# Side-chain swaps in an antibody Fv against acylphosphatase

The binder covers a surface of a bacterial acylphosphatase made of β-strands and the loops next to them. One strand near the C-terminus alternates acidic and hydrophobic side chains and offers its backbone for hydrogen bonding. Nearby lie a tryptophan, a leucine and a proline-containing loop.

Target sequence: METRCYTVTGRVQGVGFRFTARQTARKLEIKGWVRNNPDGSVTVLAHAERHALDALESFLQRGPYGARVDGVDVEIVENTDVGEEFHVRH

Starting antibody Fv: VH: QVQLQQPGAELVKPGASVRLSCKASGYDFTYHRIYWVRQRPGQGLQSIGGINPRSGNANFNERFKTKATLTVDKSSSIAYLQLNSLTSEDSAVYYCTRRGWKVDSLGFAYWGQGTLVTVSA VL: DIQMTQTTSSLSASLGDRVTISCRASQDISKYLNWYQQKPDGTVKLLIYYTNNLESGVSSRFSGSGSGTDYSLTIKNLEQEDIATYFCQQSYSSTRTFGGGTKLEIK

The two are predicted to dock like this:
């Protein structure tokens, strides 16, 4: 188990990114959240086993139909801000 | 324990290039960006840019876009800053840095000791 | 690049004083603002991240506040070890721009 903090850049807001990320994360039983950032990027905080996180990462690199993903950065962070499920934050 | 190790000094001639190293230890190198900071004598801190070791993608502050190149060696856990076409204005201490562990800890919590670059004829 | 301005380049104060150091961003940075201490020997230390969170091991004599474009660092009960230069830095964008610094001296 580990906690990853993703930063997704590109045309990734206003394209259903947050809701599609939630659907993907819930299928993979990943805990955490996703939100839009003021700079147009999207932050995804995800806590799970490595194989589930790798699958989520593959989705983040593709993005939903209508998105253009220019980059996906990842950093490992402390598991202090996840919940018991995966939520969209506003 | 996060540690960032840098050599203490480099003496180089004007017009040359230099490649500064930053050896990381105490964490998984590929999961944290390395940032570089310059400080000229008697001056403030200037961000140069950062690199994602996992992808190799780098970003630069505008003034450094043509002066600097960032690379990594994942197998050795070393980040590199290359400085090109050196002049006396590039004489400075160069630090490598890393963010903290908490989600909102985006400040540079970990610093190398710095490498003093002296550009001298 | 977002510009960070510390208009006061140096301050003199007495032991036990309360001092406030100001920092202004060229745009709204949504509290993504950090403070650093650089001792005379060159050692740099993160004091505060995200406007007002104290870094582990940092004295509670330090505090931060602000929002939007205007931020401040407060040091209460000034001690000799607080002789240093203090830098603000935005972490809103990837360029991580620093302010010019404020040098604190003890009278």
């Amino acid at each position: 188990m580990e906690t990853r903090c993703y930063t997704v850049t590109g045309r990734v807001q206003g394209v259903g990114f947050r809701f599609t990320a939630r659907q993907t994360a819930r299928k993979l039983e990943i805990k955490g959240w996703v939100r839009n950032n003021p700079d147009g990027s999207v932050t995804v905080l995800a806590h799970a086993e490595r194989h589930a996180l790798d699958a989520l990462e593959s989705f983040l690199q593709r993005g939903p139909y209508g998105a253009r993903v220019d980059g996906v950065d990842v950093e490992i962070v402390e598991n202090t801000d996840v919940g018991e499920e995966f939520h969209v934050r506003h | 324990q996060v540690q960032l190790q840098q050599p203490g000094a480099e003496l180089v001639k004007p017009g040359a290039s230099v490649r500064l190293s930053c050896k990381a230890s105490g964490y998984d190198f590929t999961y944290h960006r390395i940032y570089w900071v310059r400080q000229r004598p008697g001056q403030g801190l200037q961000s140069i840019g950062g690199i994602n070791p996992r992808s190799g993608n780098a970003n630069f502050n505008e003034r450094f876009k043509t002066k600097a190149t960032l690379t990594v060696d994942k197998s050795s856990s070393i980040a590199y800053l290359q400085l090109n076409s050196l002049t006396s204005e590039d004489s400075a201490v160069y630090y490598c840095t890393r963010r903290g562990w908490k989600v909102d800890s985006l400040g540079f919590a970990y610093w190398g000791q710095g490498t003093l670059v002296t550009v001298s004829a | 690049d977002i510009q960070m301005t510390q208009t006061t380049s140096s301050l003199s104060a007495s032991l036990g004083d309360r001092v406030t150091i100001s920092c202004r961003a060229s745009q709204d940075i949504s509290k993504y603002l950090n403070w650093y201490q650089q001792k005379p020997d060159g050692t740099v230390k993160l004091l505060i991240y995200y406007t007002n969170n104290l870094e582990s091991g940092v004295s509670s004599r330090f505090s931060g506040s602000g929002s939007g474009t205007d931020y401040s660092l407060t040091i209460k009960n000034l001690e000799q070890e607080d002789i240093a230069t203090y830098f603000c830095q935005q972490s809103y964008s990837s360029t991580r721009t620093f302010g010019g610094g404020t040098k604190l001296e003890i009278k």

Binder residues carry H: for the heavy chain or L: for the light chain, and target residues have no prefix. Numbering runs sequentially along each chain and follows no antibody scheme. All structures and binding effects here are computed estimates that experiments would have to confirm.

At the start, the heavy-chain loops follow the target from Asp73 to Glu78, while the light chain meets Arg35 and Pro38. Each step makes one swap in the best design so far and is compared with that design.

## Step 1: H:R99G

The predicted effect of H:R99G on binding is strongly unfavorable. H:Arg99, in CDR-H3, packs against Glu75 and forms a salt bridge with it. Glycine offers neither charge nor side chain, and the variant cannot be placed reliably on the target. Losing the partner for Glu75 is a likely cause, so the arginine stays.

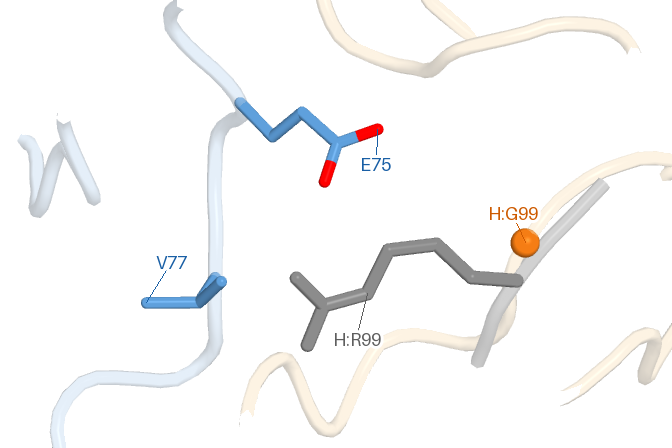
H:R99G near Glu75 and Val77, overlaid on the earlier design's pose, with the old side chain in gray, the new residue in orange and the target's residues in blue. The close-ups each come from a single predicted structure, whose polar contacts are dashed; the description keeps to bonds found in a majority of the models.

## Step 2: H:K102N

Following H:K102N, the Fv is predicted to bind more strongly. H:Lys102, also in CDR-H3, only grazes Glu78, whereas asparagine hydrogen-bonds to the backbone of Asn79. Next door, H:Val103 gains packing and a backbone hydrogen bond with Thr80, though it leaves Trp33. H:Tyr31 also loses its hydrogen bond to Arg4.

A short amide seems to suit this target loop better than a long, flexible lysine. The swap is carried forward.

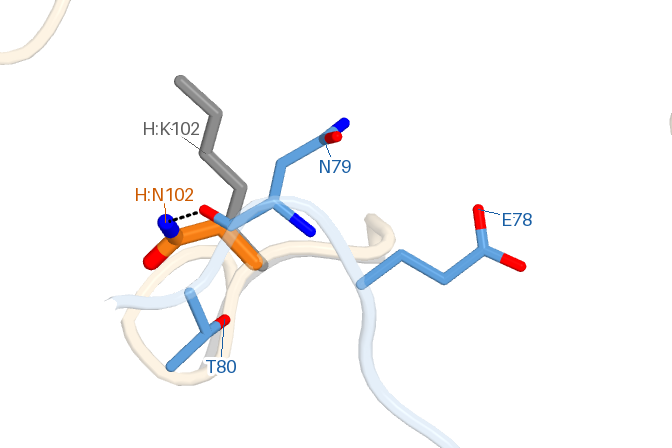
H:K102N beside Glu78, Asn79 and Thr80.

## Step 3: L:Y32W

The L:Y32W variant is computed to be about as strong a binder as the best design so far. L:Tyr32, in CDR-L1, hydrogen-bonds to Arg35. Tryptophan lacks the hydroxyl and makes only slight contact with that arginine, while H:Val103 returns to Trp33. The loss and gain may offset each other, and tyrosine is retained.

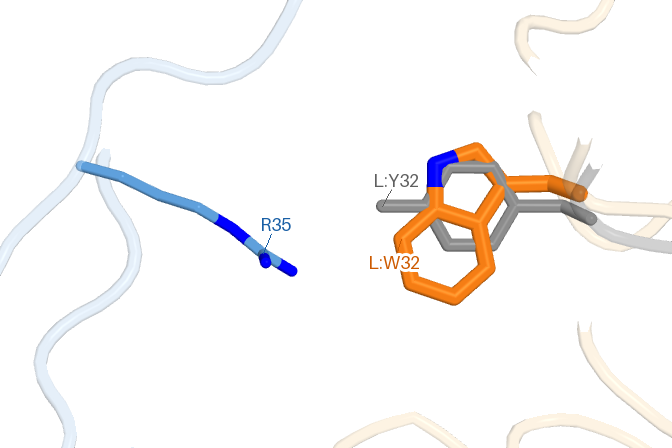
L:Y32W next to Arg35.

## Step 4: H:R99Y

For H:R99Y, the prediction is highly unfavorable. Tyrosine is large and can donate a hydrogen bond, but it cannot reproduce the salt bridge to Glu75. As with glycine, no dependable bound arrangement emerges. Bulk alone apparently cannot stand in for arginine, and the swap is dropped.

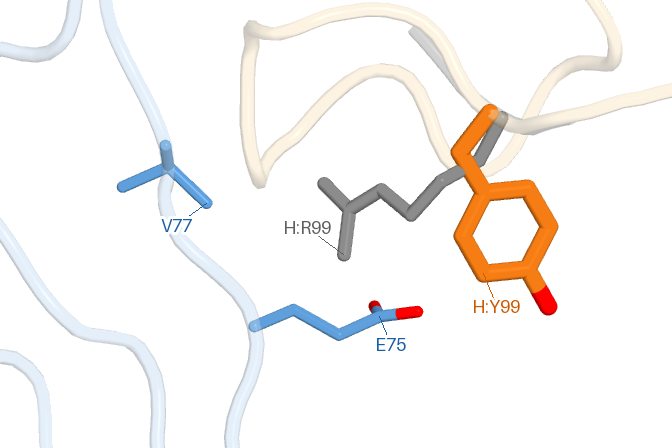
H:R99Y near Glu75 and Val77, superimposed on the earlier design's pose.

## Step 5: H:Y31V

After H:Y31V, modelled binding is much weaker. H:Tyr31, in CDR-H1, lies against Val74 and Ile76 and forms a backbone-to-backbone hydrogen bond with Ile76. Valine preserves the Ile76 contacts but loses Val74, and H:His32 gains packing on Glu75.

The penalty is large for so modest a change in contacts. Valine's branch next to the backbone may fit poorly where the main chains meet. Tyrosine remains.

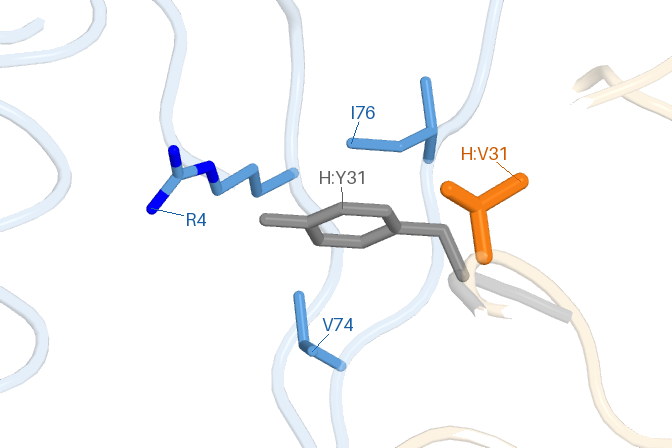
H:Y31V with Arg4, Val74 and Ile76.

## Step 6: H:Y31E

Built from the same design, the H:Y31E variant is expected to be by far the weaker binder. It puts a long, charged side chain where the ring meets hydrophobic Val74 and Ile76. The modelled complex is too uncertain to show which contacts survive, so the cause stays open. The swap is set aside.

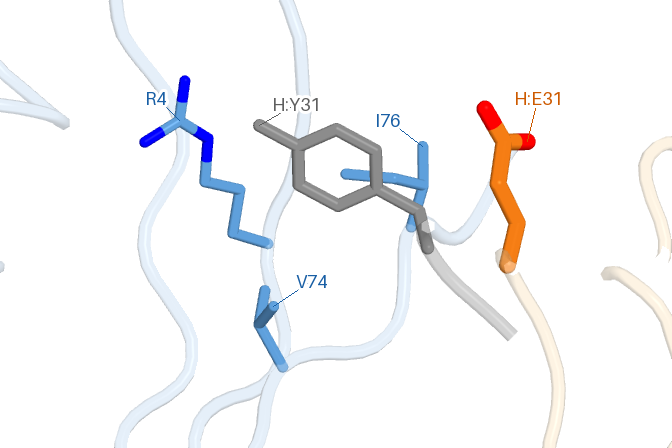
H:Y31E shown with Arg4, Val74 and Ile76.

## Step 7: L:Y92H

L:Y92H has essentially no predicted effect. L:Tyr92, in CDR-L3, rests on Pro38, while the smaller, more polar histidine merely brushes Pro38 and Asp39. H:Val103 again picks up Trp33. The close fit of the tyrosine ring thus seems dispensable, but the best design so far is unchanged.

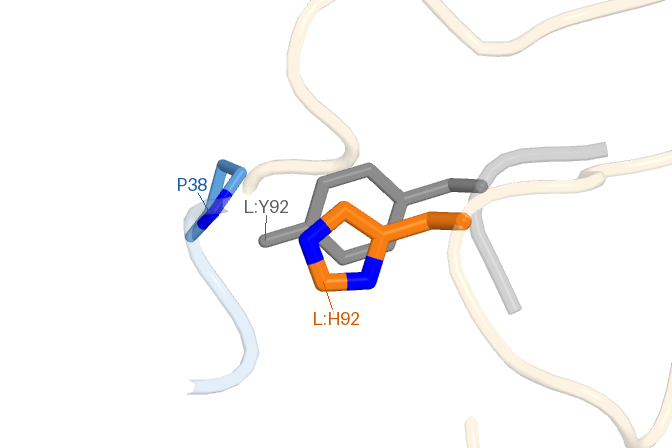
L:Y92H beside Pro38.

## Step 8: H:Y31S

With H:Y31S, the Fv is predicted to bind more weakly, though the drop is smaller than with valine or glutamate. Serine keeps the backbone bond and packing at Ile76 and gives up Val74. H:Asn52 gains a hydrogen bond to the Val74 backbone, which apparently does not compensate. The swap is not kept.

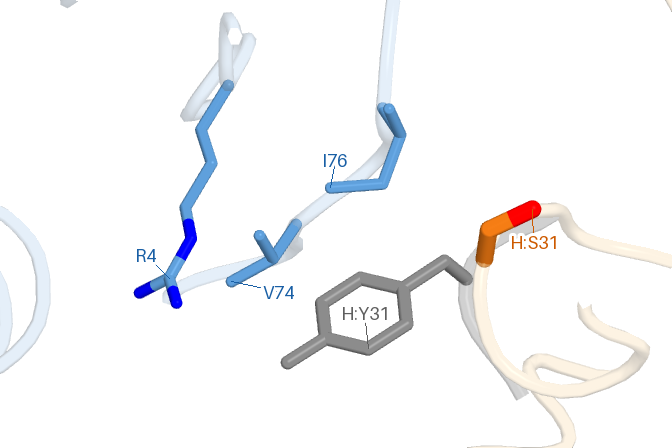
H:Y31S near Arg4, Val74 and Ile76.

## Step 9: L:Y92V

The L:Y92V variant comes out as the stronger binder in the calculations. Valine packs on Pro38 as tyrosine does, and H:Val103 regains Trp33. That regained contact also appears in steps 3 and 7 without a net benefit, so it is unlikely to be the whole explanation. A compact hydrophobic group may simply fit the proline ring well. The swap is carried forward alongside H:K102N.

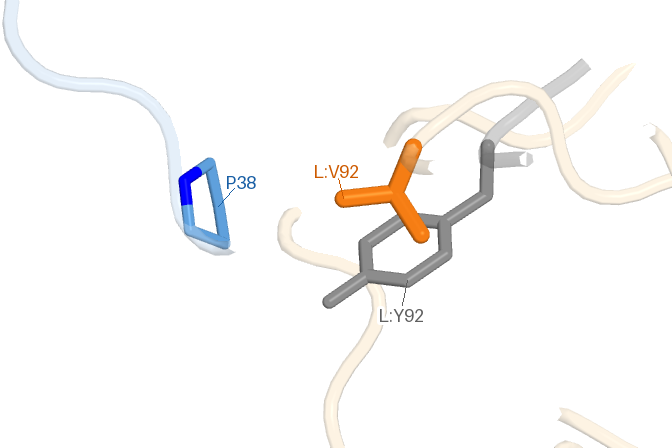
L:Y92V against Pro38.

## Step 10: H:Y31D

The computed effect of H:Y31D is favorable. Aspartate holds the backbone bond and packing at Ile76 while giving up Val74. H:Arg33 gains packing on Glu75, and H:Asn52 hydrogen-bonds to the Val74 backbone.

A short side chain may let these neighbors settle against the strand. Yet serine makes similar contacts with the opposite outcome, albeit before L:Y92V is present, so contacts do not fully explain the gain. Arg4 is nearby, but no salt bridge to it appears. H:Asp31 joins the best design so far.

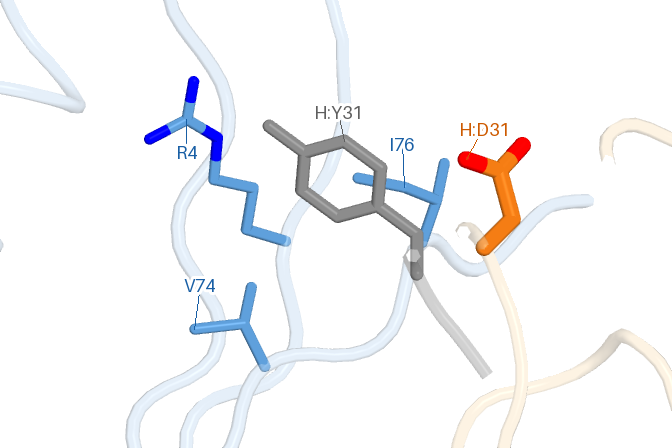
H:Y31D alongside Arg4, Val74 and Ile76.

## Step 11: L:V92I

Following L:V92I, predicted binding weakens. Isoleucine packs on Pro38 just as valine does, so the contacts offer no explanation. Its extra carbon may be harder to accommodate in this particular shape, although the larger tyrosine shows that there is room for other shapes. Valine stays.

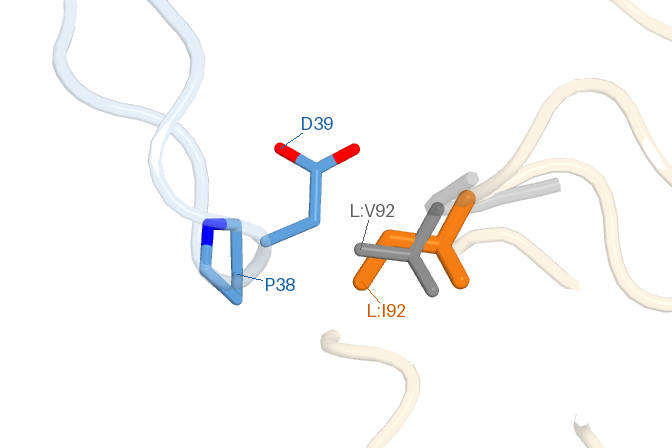
L:V92I near Pro38 and Asp39.

## Step 12: H:D31A

The H:D31A variant is modelled as neither clearly stronger nor clearly weaker than the best design so far. Alanine makes the same backbone bond and packing with Ile76. This suggests that the negative charge is unnecessary and that the main chain does much of the work here. Aspartate is kept.

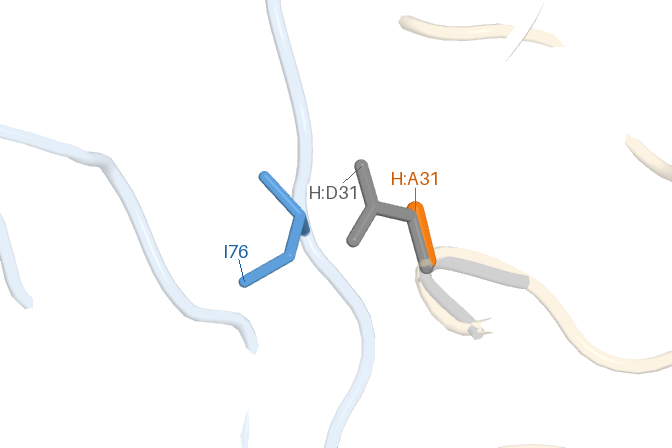
H:D31A beside Ile76.

## Step 13: H:N52S

H:N52S is unfavorable in the prediction. H:Asn52, in CDR-H2, packs on Asp73 and hydrogen-bonds to it and to the Val74 backbone. Serine loses these interactions and scarcely reaches Asp73. It is still polar, but probably too short to replace an amide that can both donate and accept hydrogen bonds. Asparagine remains.

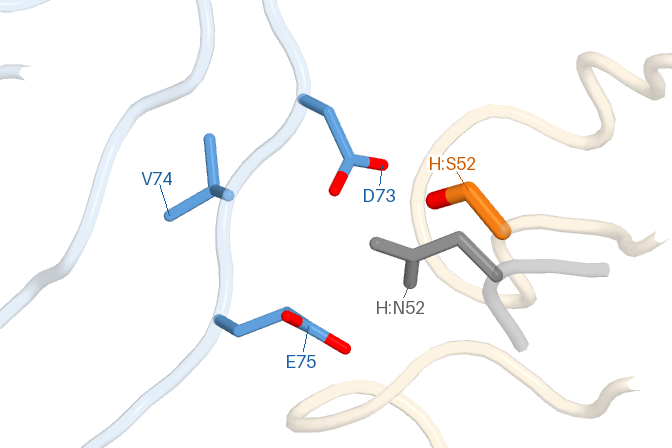
H:N52S with Asp73, Val74 and Glu75.

## Step 14: H:R99I

After H:R99I, the Fv is expected to bind far more weakly. Isoleucine replaces the salt-bridge partner of Glu75 with a branched hydrocarbon, and the complex has no trustworthy predicted arrangement. Hydrophobic surface seems a poor match for this carboxylate, and the swap is discarded.

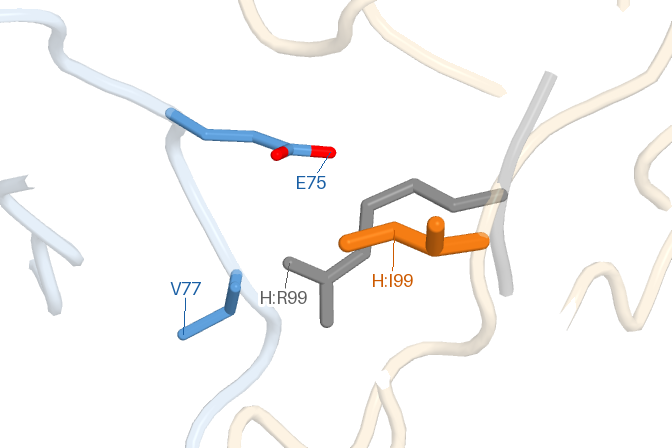
H:R99I near Glu75 and Val77, laid over the earlier design's pose.

## Step 15: H:R99K

The H:R99K variant is predicted to be much the weaker binder, even though lysine keeps the salt bridge to Glu75. Other contacts shift. H:Asn52 loses its packing on Asp73, H:Val103 trades Trp33 for Val77, and L:Tyr32 loses its hydrogen bond to Arg35. H:Asp104 gains a salt bridge to Arg89.

Positive charge alone is therefore insufficient in the model. Arginine's reach and flat guanidinium group may hold the surrounding loops in position, which would fit every replacement tried here. Arginine is retained.

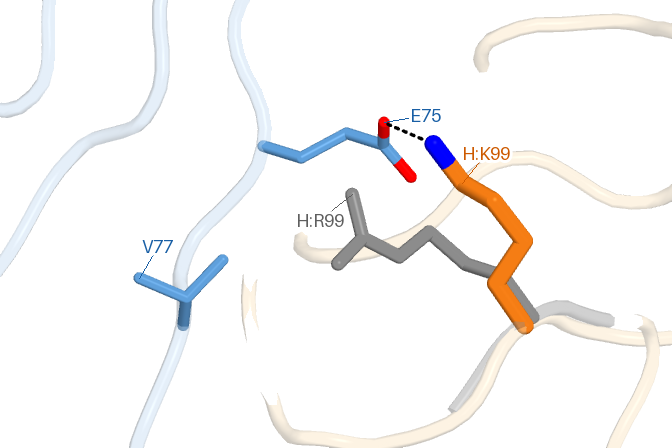
H:R99K with Glu75 and Val77.

## The resulting design

The best design overall comes from step 10 and combines H:K102N, L:Y92V and H:Y31D. Its predicted binding is far better than that of the starting Fv, and its interface is modelled with confidence.

Final sequence: VH: QVQLQQPGAELVKPGASVRLSCKASGYDFTDHRIYWVRQRPGQGLQSIGGINPRSGNANFNERFKTKATLTVDKSSSIAYLQLNSLTSEDSAVYYCTRRGWNVDSLGFAYWGQGTLVTVSA VL: DIQMTQTTSSLSASLGDRVTISCRASQDISKYLNWYQQKPDGTVKLLIYYTNNLESGVSSRFSGSGSGTDYSLTIKNLEQEDIATYFCQQSVSSTRTFGGGTKLEIK

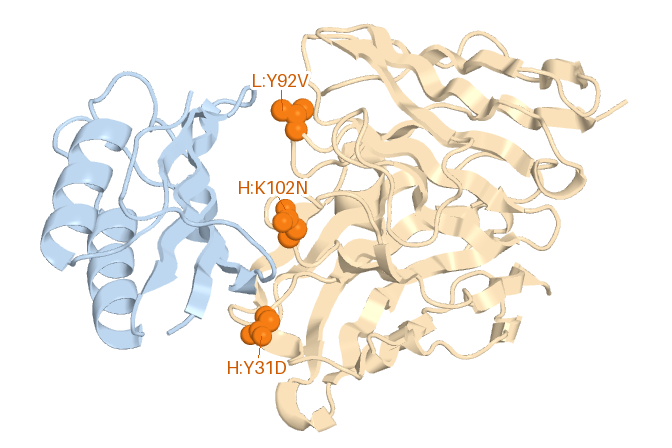
The whole final complex, with the target in pale blue, the binder in pale orange and the side chains that differ from the start as orange spheres.

## What this target wants from a binder

The predictions favor a binder that follows the stretch from Asp73 to Thr80, pairing with its acidic side chains and its backbone. Glu75 calls for arginine at H:99, where glycine, tyrosine, isoleucine and even lysine carry large predicted penalties. Asp73 and the Val74 backbone favor asparagine over serine at H:52, and the Asn79 backbone favors asparagine over lysine at H:102. H:Arg33 on Asp73, H:Trp101 on Glu78 and H:Val103 on Trp33, Leu45 and Thr80 also support the modelled interface, but are never swapped.

At H:31, the predictions favor aspartate or alanine with the backbone bond to Ile76 intact. Valine, glutamate and serine are the ones to avoid, so neither small size nor negative charge is a sufficient guide. On the light chain, Pro38 favors valine at L:92 over tyrosine or isoleucine, while L:32 accepts tyrosine or tryptophan beside Arg35. Across this surface, chemically similar residues often differ in predicted binding, so length and shape need as much attention as charge and polarity.